# Nanobody variants against a DUF1828 domain-containing protein

Target sequence: MSLFEKQINHYYNETGLERFNKLYSIEYVTNFEDNEGDGITYSQDVNRGTYSDDGNCIYLLSLETDNWVRVAERICNRYGCELDVDNEELVAKEDYILVQTMLAIYAWIEFKEG

Starting nanobody, numbered sequentially along the chain: QVQLQESGGGLVQAGGSLRLSCTTSGFTMRRYVISWFRQAPGEEREFVGEIMSGRSKGRYADSVKGRFTISRDNAKNTFYLQMNSLKTEDTAVYYCARRQHGADRGATESYDPWGQGTQVTVSS

Here is the predicted structure of the unmutated complex.
Amino acid sequence: MSLFEKQINHYYNETGLERFNKLYSIEYVTNFEDNEGDGITYSQDVNRGTYSDDGNCIYLLSLETDNWVRVAERICNRYGCELDVDNEELVAKEDYILVQTMLAIYAWIEFKEG
Amino acid sequence: QVQLQESGGGLVQAGGSLRLSCTTSGFTMRRYVISWFRQAPGEEREFVGEIMSGRSKGRYADSVKGRFTISRDNAKNTFYLQMNSLKTEDTAVYYCARRQHGADRGATESYDPWGQGTQVTVSS
């Protein structure tokens, strides 16, 4: 069950528009901000019910370290989140797991020494 | 058809600056990456830098880091490659290309479409 504001958006596969019948995901908006000052959002896969950062959090991490896979794996393991290395995104069964993991990654980015 | 078109290439003296544009048209993808590549005669295509849609920070090859910056004008569906402190070795045809986030960034087939290319020539 989501703890954040639901925002329904239409997301379609790259090759076409599923007109009239199908959403691929539902977007949620949190009250938190990422390291660029943008509101943190995440999505829920309509078919699987899992939650994802859509690669947004992993993208920012990958800009900060070449070792992003290892960093993300360690943080994911702490909170029970899954790292999808092939799709470069976070996936979780519950949105609170995903949001906690994202916030931990953003904190890692902010407080690491350059 | 979905298209990418580069513009802004030309002749510039070493140490100078040039801004390339990559204008997108057509289909909207939720998460995509615009990548810049360059290719000098007789060489393989070389990654220059990239930026994910909706982000303000990009990633750059070491050879251009600190000198090149990618930005976007969302109102015009245009991405820019700002090139400062140009060197003669930056001479190449520059291409922009689109890929899905998470696609294999090293595979040519991950990018669709590719732009036609714009020539940048840096003279000493």

All structures and outcomes here are computed predictions, untested by experiment.

## Glycine in place of Arg55

With glycine in place of Arg55, does the binder attach better? No, it is predicted to attach less well. This CDR2 arginine forms a salt bridge with target Asp34, hydrogen-bonds to Asn56 and rests against Tyr59 and Leu60. Glycine has no side chain to offer them, and no reliable pose emerges.

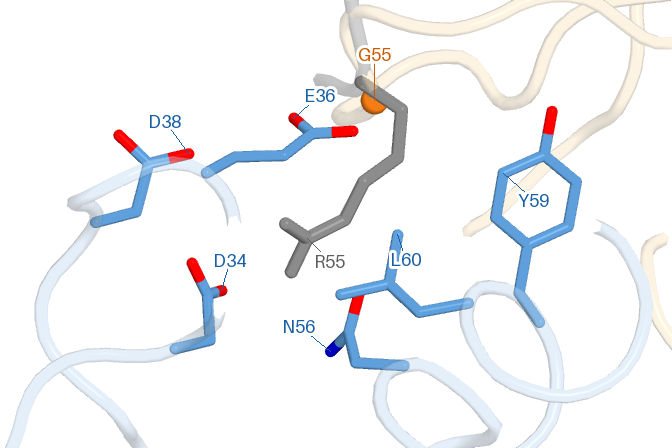
Glycine (orange) in place of Arg55 (gray), overlaid on the parent pose, with target Asp34, Asn56 and Tyr59 (blue). Dashes in these pictures mark polar contacts in a single prediction; the text follows the consensus of the predictions, so the two can differ.

## Threonine in place of Phe27, isoleucine in place of Val33

What would you anticipate from these CDR1 mutations? The prediction is improved binding. Neither old residue makes a steady contact, whereas Thr27 meets target Glu14 and the longer Ile33 reaches target Tyr59. Binder Arg55 also gains hydrogen bonds. Neither mutation can be credited alone, and both enter the parent sequence, the running best on which each variant is built.

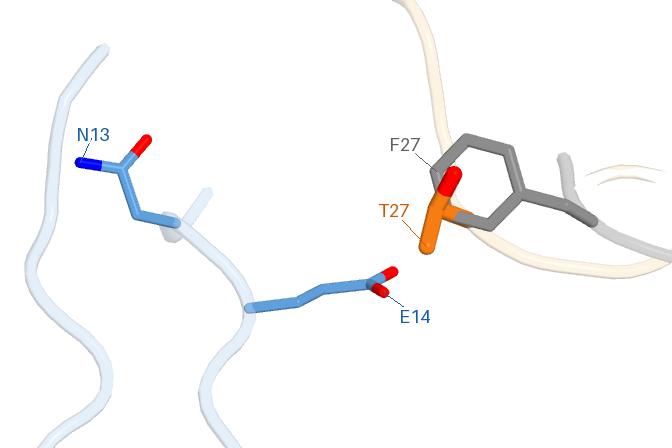
Threonine in place of Phe27, with target Asn13 and Glu14.

## Arginine in place of Gly54

Would ordering this variant give you a better binder? No, a predicted equivalent, so glycine stays. Gly54 in CDR2 only grazes target Asp38. Arginine adds a salt bridge to target Glu27, but binder Arg55 loses a hydrogen bond to target Asn56, perhaps cancelling the gain.

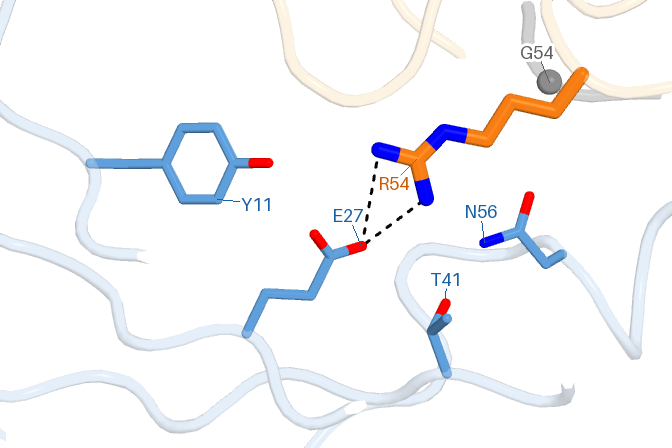
Arginine in place of Gly54, with target Glu27 and Asn56.

## Glycine in place of Arg55, alanine in place of Lys57

Does this pair help or hurt? It hurts predicted binding badly, leaving no dependable pose. Besides Arg55's network, it removes the lysine side chain that lies against target Leu63 and pairs with Glu64. CDR2 thus loses positive charges facing an acidic surface.

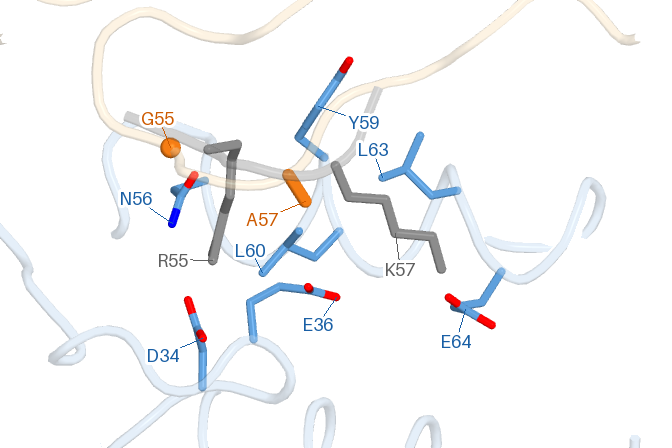
Glycine and alanine in place of Arg55 and Lys57, with target Asp34, Leu63 and Glu64.

## Tyrosine in place of Arg55

Is the tyrosine variant going to bind worse? Yes, far worse in the prediction, with no settled pose. Tyrosine cannot replace the salt bridge to target Asp34, and its large ring may fit poorly beside target Asn56, Tyr59 and Leu60.

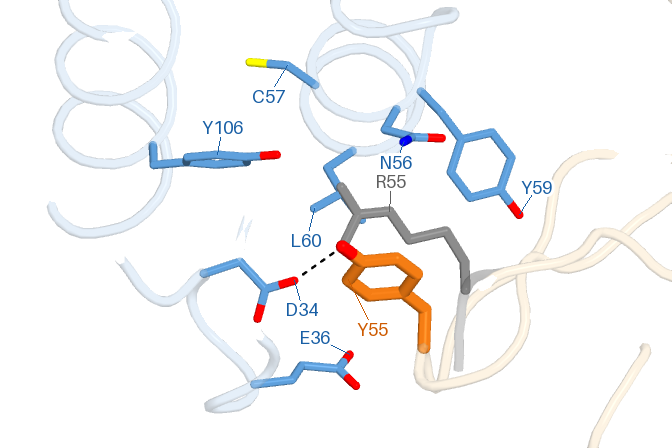
Tyrosine in place of Arg55, with target Asp34, Asn56 and Tyr59.

## Lysine in place of Ser56, phenylalanine in place of Gly58

What do these CDR2 mutations do to affinity? They are predicted to lower it sharply, and the pose becomes uncertain. Ser56 hydrogen-bonds to target Glu36, while Gly58 brushes target Tyr59 and Leu63. The lost hydroxyl, the added bulk or both could be responsible.

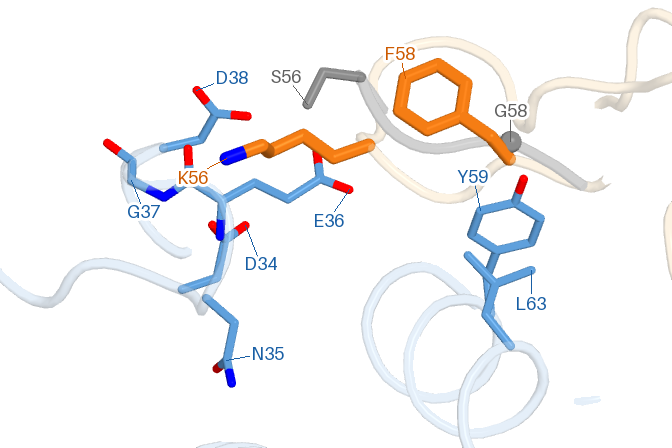
Lysine and phenylalanine in place of Ser56 and Gly58, overlaid on the parent pose, with target Glu36, Tyr59 and Leu63.

## Proline in place of His101

Does the binder attach better with proline here? No, modelled attachment is far weaker, without a reliable pose. His101 in CDR3 nestles against target Gly55, Tyr59 and Glu88 and hydrogen-bonds to Glu88's backbone. Proline removes the imidazole ring and may distort the loop.

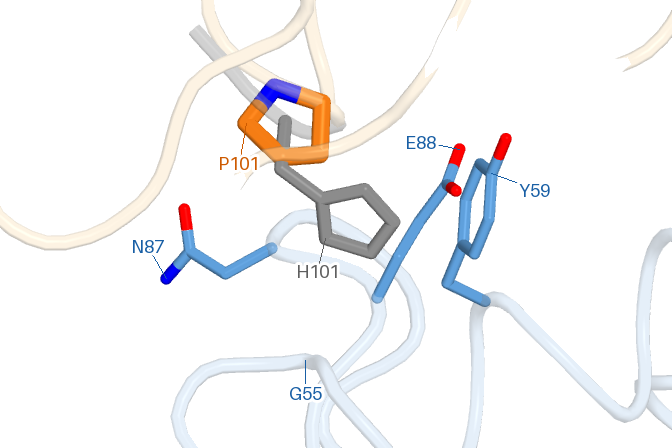
Proline in place of His101, overlaid on the parent pose, with target Tyr59 and Glu88.

## Alanine in place of Gly58

What outcome would you expect from adding this methyl group? An improvement in predicted binding, so alanine joins the parent sequence. Like glycine, it only skims target Tyr59 and Leu63, and binder Arg31 loses contact with target Asn56. The contacts do not explain the gain; alanine may steady CDR2.

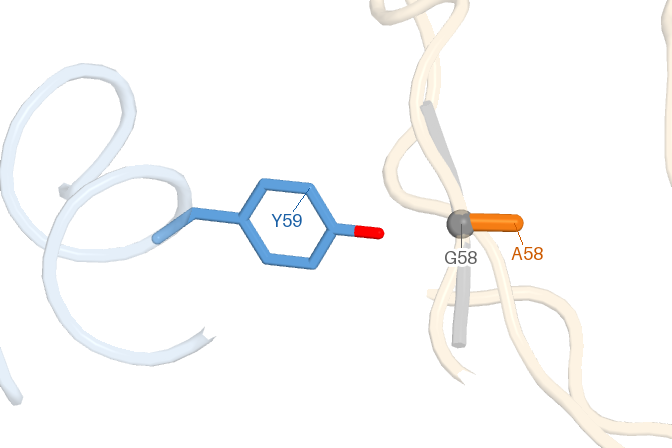
Alanine in place of Gly58, with target Tyr59.

## Histidine in place of Arg55

Would choosing histidine give you a better binder? Yes, a far better one by prediction, and the mutation is kept. Arginine's salt bridges to target Asp34 and Glu36 disappear. Histidine hydrogen-bonds to target Glu36 and Asn56 and fits against both, as well as Tyr59 and Leu60. Binder Arg59 gains a bond to target Ser62's backbone, while binder Lys57 loses its salt bridge. A compact polar fit seems to matter more here than charge.

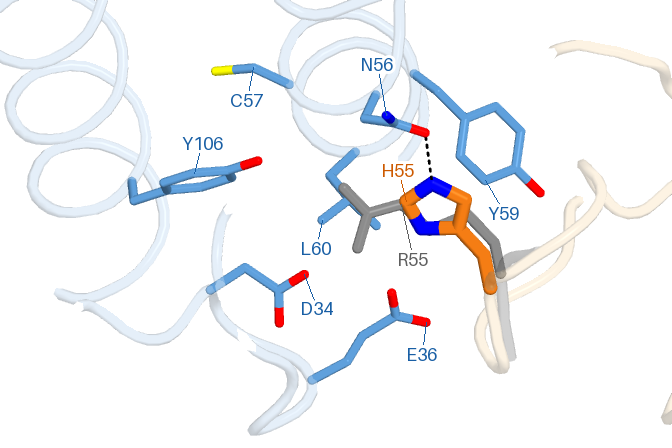
Histidine in place of Arg55, with target Glu36, Asn56, Tyr59 and Leu60.

## Histidine in place of Arg31, serine in place of His101

Do these mutations hurt or help? They greatly hurt computed binding, and the binder adopts a different pose. Arg31's salt bridge to target Glu89 becomes a hydrogen bond. Ser101 still touches target Tyr59 but lacks histidine's packing against target Gly55 and Glu88. Either loss could contribute.

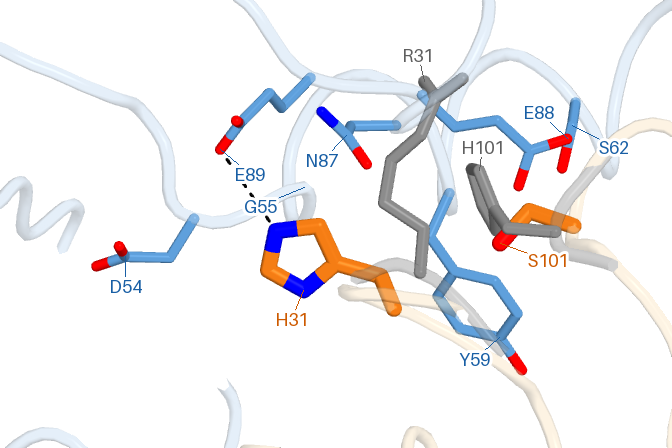
Histidine and serine in place of Arg31 and His101, with the parent overlaid on the new pose beside target Tyr59, Glu88 and Glu89.

## Glutamate in place of Gly102

Will this CDR3 variant bind worse? Yes, it is predicted to. Glycine lightly touches the target loop of Asp86, Asn87 and Glu88. Glutamate leans on Asn87, but its charge is probably unwelcome between those acidic neighbours.

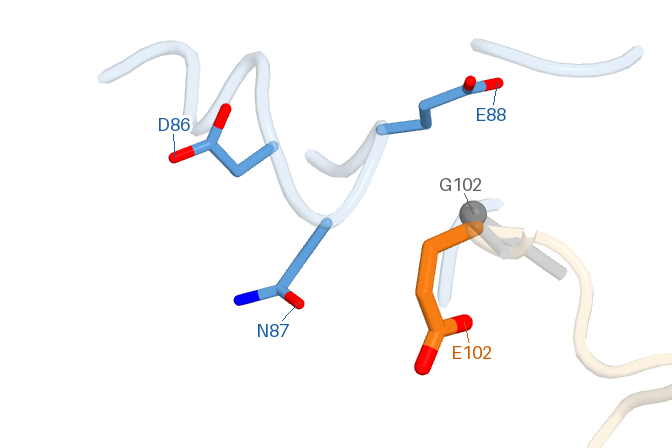
Glutamate in place of Gly102, with target Asp86, Asn87 and Glu88.

## Tryptophan in place of Arg30

What does this CDR1 mutation do to affinity? It leaves predicted affinity about unchanged, and arginine stays. Tryptophan keeps the contact with target Tyr11 but loses the hydrogen bond to Ser25 and the salt bridge to Asp54. Its broad ring may compensate.

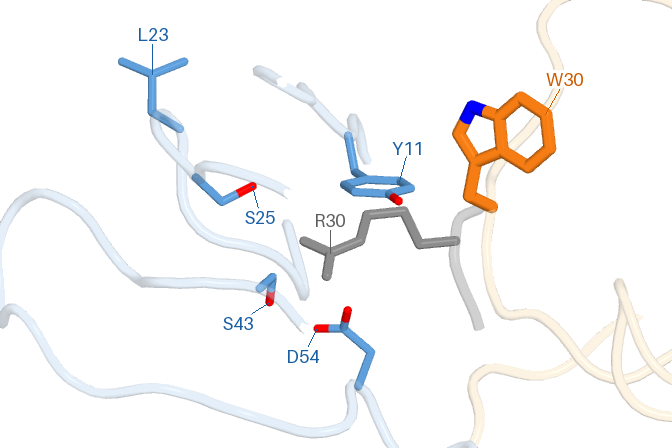
Tryptophan in place of Arg30, with target Tyr11, Ser25 and Asp54.

## Arginine in place of His55, leucine in place of Gln100

Does the binder attach better after both mutations? No, it is expected to attach far less well. Arg55 regains salt bridges, and Leu100 reaches target Phe20 where glutamine has no steady partner. However, the pose shifts, and binder Arg30, Arg31 and Arg59 lose polar contacts. The earlier comparison at position 55 implicates arginine; leucine's share is unknown.

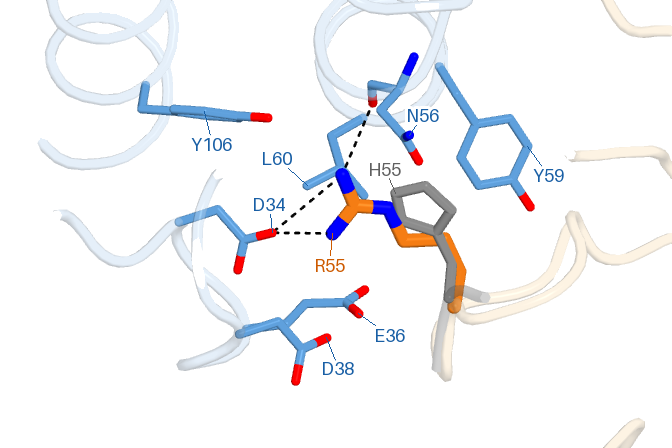
Arginine in place of His55, with target Asp34, Glu36 and Asn56.

## Lysine in place of Arg59

What would you anticipate from this CDR2 mutation? A decline in predicted binding. Arginine hydrogen-bonds to target Ser62's side chain and backbone and lies along Leu63. Lysine hardly reaches either, and binder Ile33 loses contact with target Tyr59. Arginine's branched tip apparently supplies something that charge alone cannot.

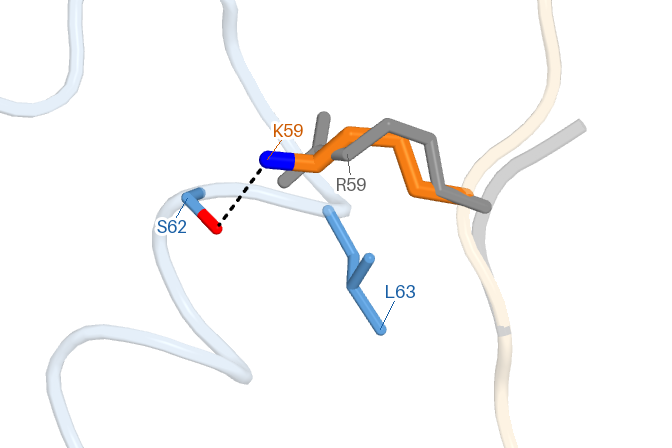
Lysine in place of Arg59, with target Ser62 and Leu63.

## Lysine in place of His55

Would ordering this variant get you a better binder? No, a worse one, as modelled. Lysine pairs with target Asp34 and still bonds to Asn56, but gives up histidine's contacts with Glu36. Binder Arg31 also loses its salt bridge to target Glu89. Again, charge seems a poor substitute for fit.

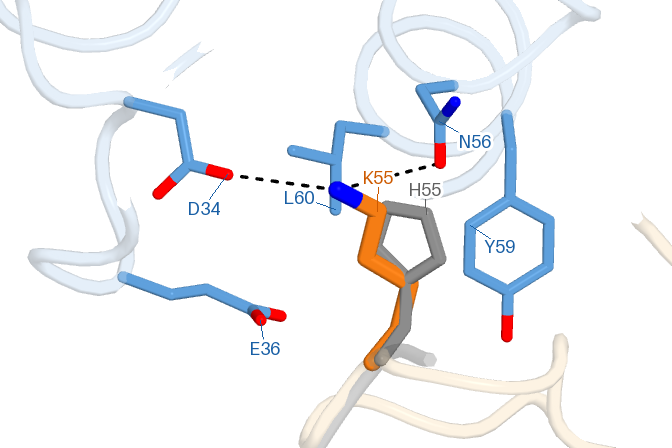
Lysine in place of His55, with target Asp34, Glu36 and Asn56.

## Leucine in place of Met52, glutamate in place of Arg59

Does this CDR2 pair help or hurt? It severely hurts predicted binding, and no trustworthy pose remains. In the parent sequence, Met52 rests on target Tyr59 and Arg59 holds target Ser62. Glutamate cannot donate arginine's hydrogen bonds, and branched leucine may fit differently, but their effects cannot be separated.

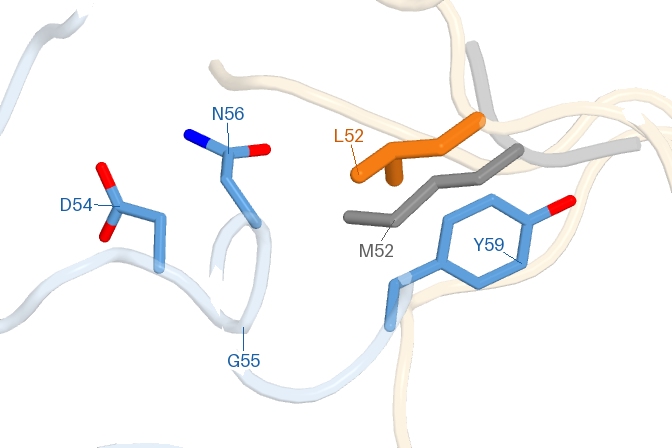
Leucine in place of Met52, with target Asn56 and Tyr59.

## Isoleucine in place of His55

Is the isoleucine variant going to bind worse? Yes, computed binding is weaker. Isoleucine still sits against target Asn56, Tyr59 and Leu60, but its nonpolar side chain cannot make histidine's hydrogen bonds. The pose shifts, and binder Ser56 lets go of target Glu36. New contacts elsewhere apparently fail to compensate.

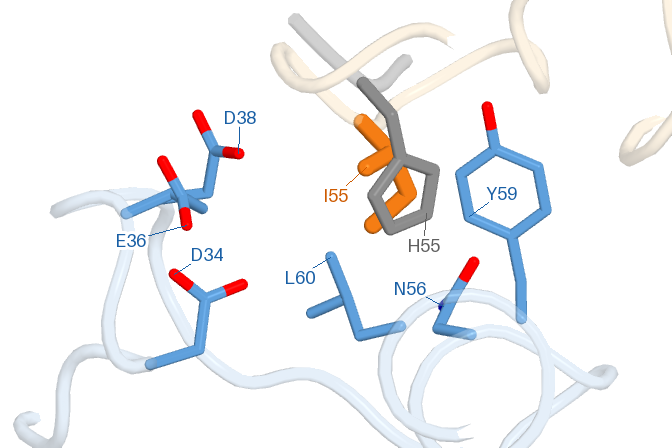
Isoleucine in place of His55, with target Glu36, Asn56 and Tyr59.

## Tyrosine in place of Ala58

What does tyrosine here do to affinity? It lowers predicted affinity greatly and leaves the pose unresolved. Alanine only brushes target Tyr59 and Leu63, yet there may be too little room beside that helix for a ring.

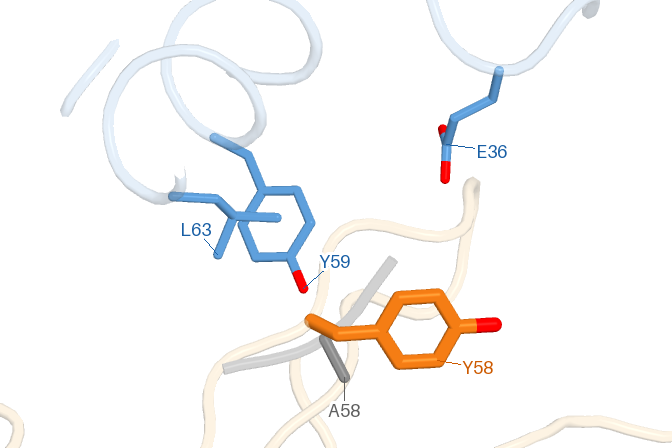
Tyrosine in place of Ala58, overlaid on the parent pose, with target Tyr59 and Leu63.

## Phenylalanine in place of Met52

With phenylalanine here, does the binder attach better? No, predicted attachment is much poorer. The ring touches target Gly55 and Asn56 as well as Tyr59, but the backbone hydrogen bond to Tyr59 disappears. Binder His55 also loses its bonds to target Glu36 and Asn56, suggesting that the added bulk dislodges it.

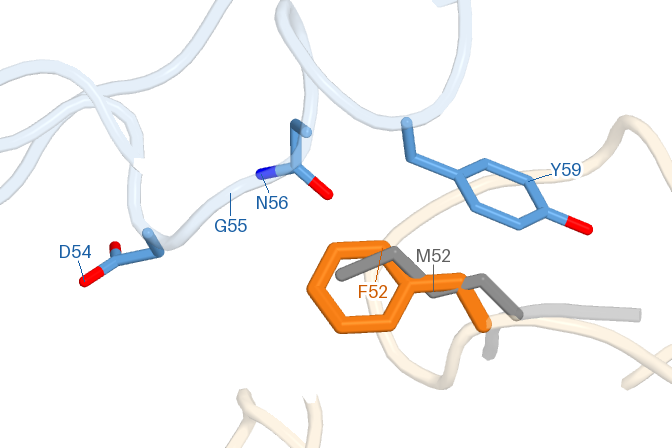
Phenylalanine in place of Met52, with target Gly55, Asn56 and Tyr59.

## What this target wants from a binder

The best design is predicted to bind far better than the start. It carries threonine in place of Phe27, isoleucine in place of Val33, histidine in place of Arg55 and alanine in place of Gly58.

Its sequence: QVQLQESGGGLVQAGGSLRLSCTTSGTTMRRYIISWFRQAPGEEREFVGEIMSGHSKARYADSVKGRFTISRDNAKNTFYLQMNSLKTEDTAVYYCARRQHGADRGATESYDPWGQGTQVTVSS

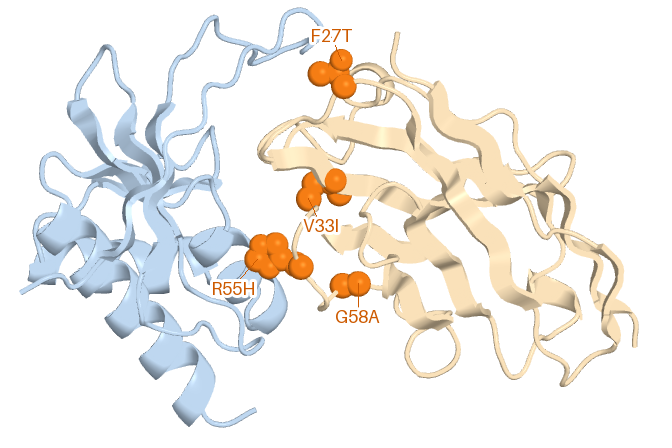
The final complex, with the target pale blue, the binder pale orange and the mutated side chains as orange spheres.

The predictions favor a binder fitted around target Tyr59, which binder Ile33, Met52, His55 and His101 all touch. In CDR2, they favor flexible methionine at 52, a compact hydrogen-bonding histidine at 55, small alanine at 58, and arginine at 59 to hold target Ser62. In CDR3, they favor histidine at 101, against target Glu88. Binder Ser56 and Lys57 engage target Glu36, and binder Arg31 pairs with target Glu89, though none is varied alone. Thr27 and Ile33 are supported only as a pair, while position 30 tolerates tryptophan.

The predictions discourage large aromatic rings at binder positions 52, 55 and 58, proline at 101 and glutamate at 102. Although this target surface is acidic, they favor a close fit and intact hydrogen bonds over simply adding salt bridges.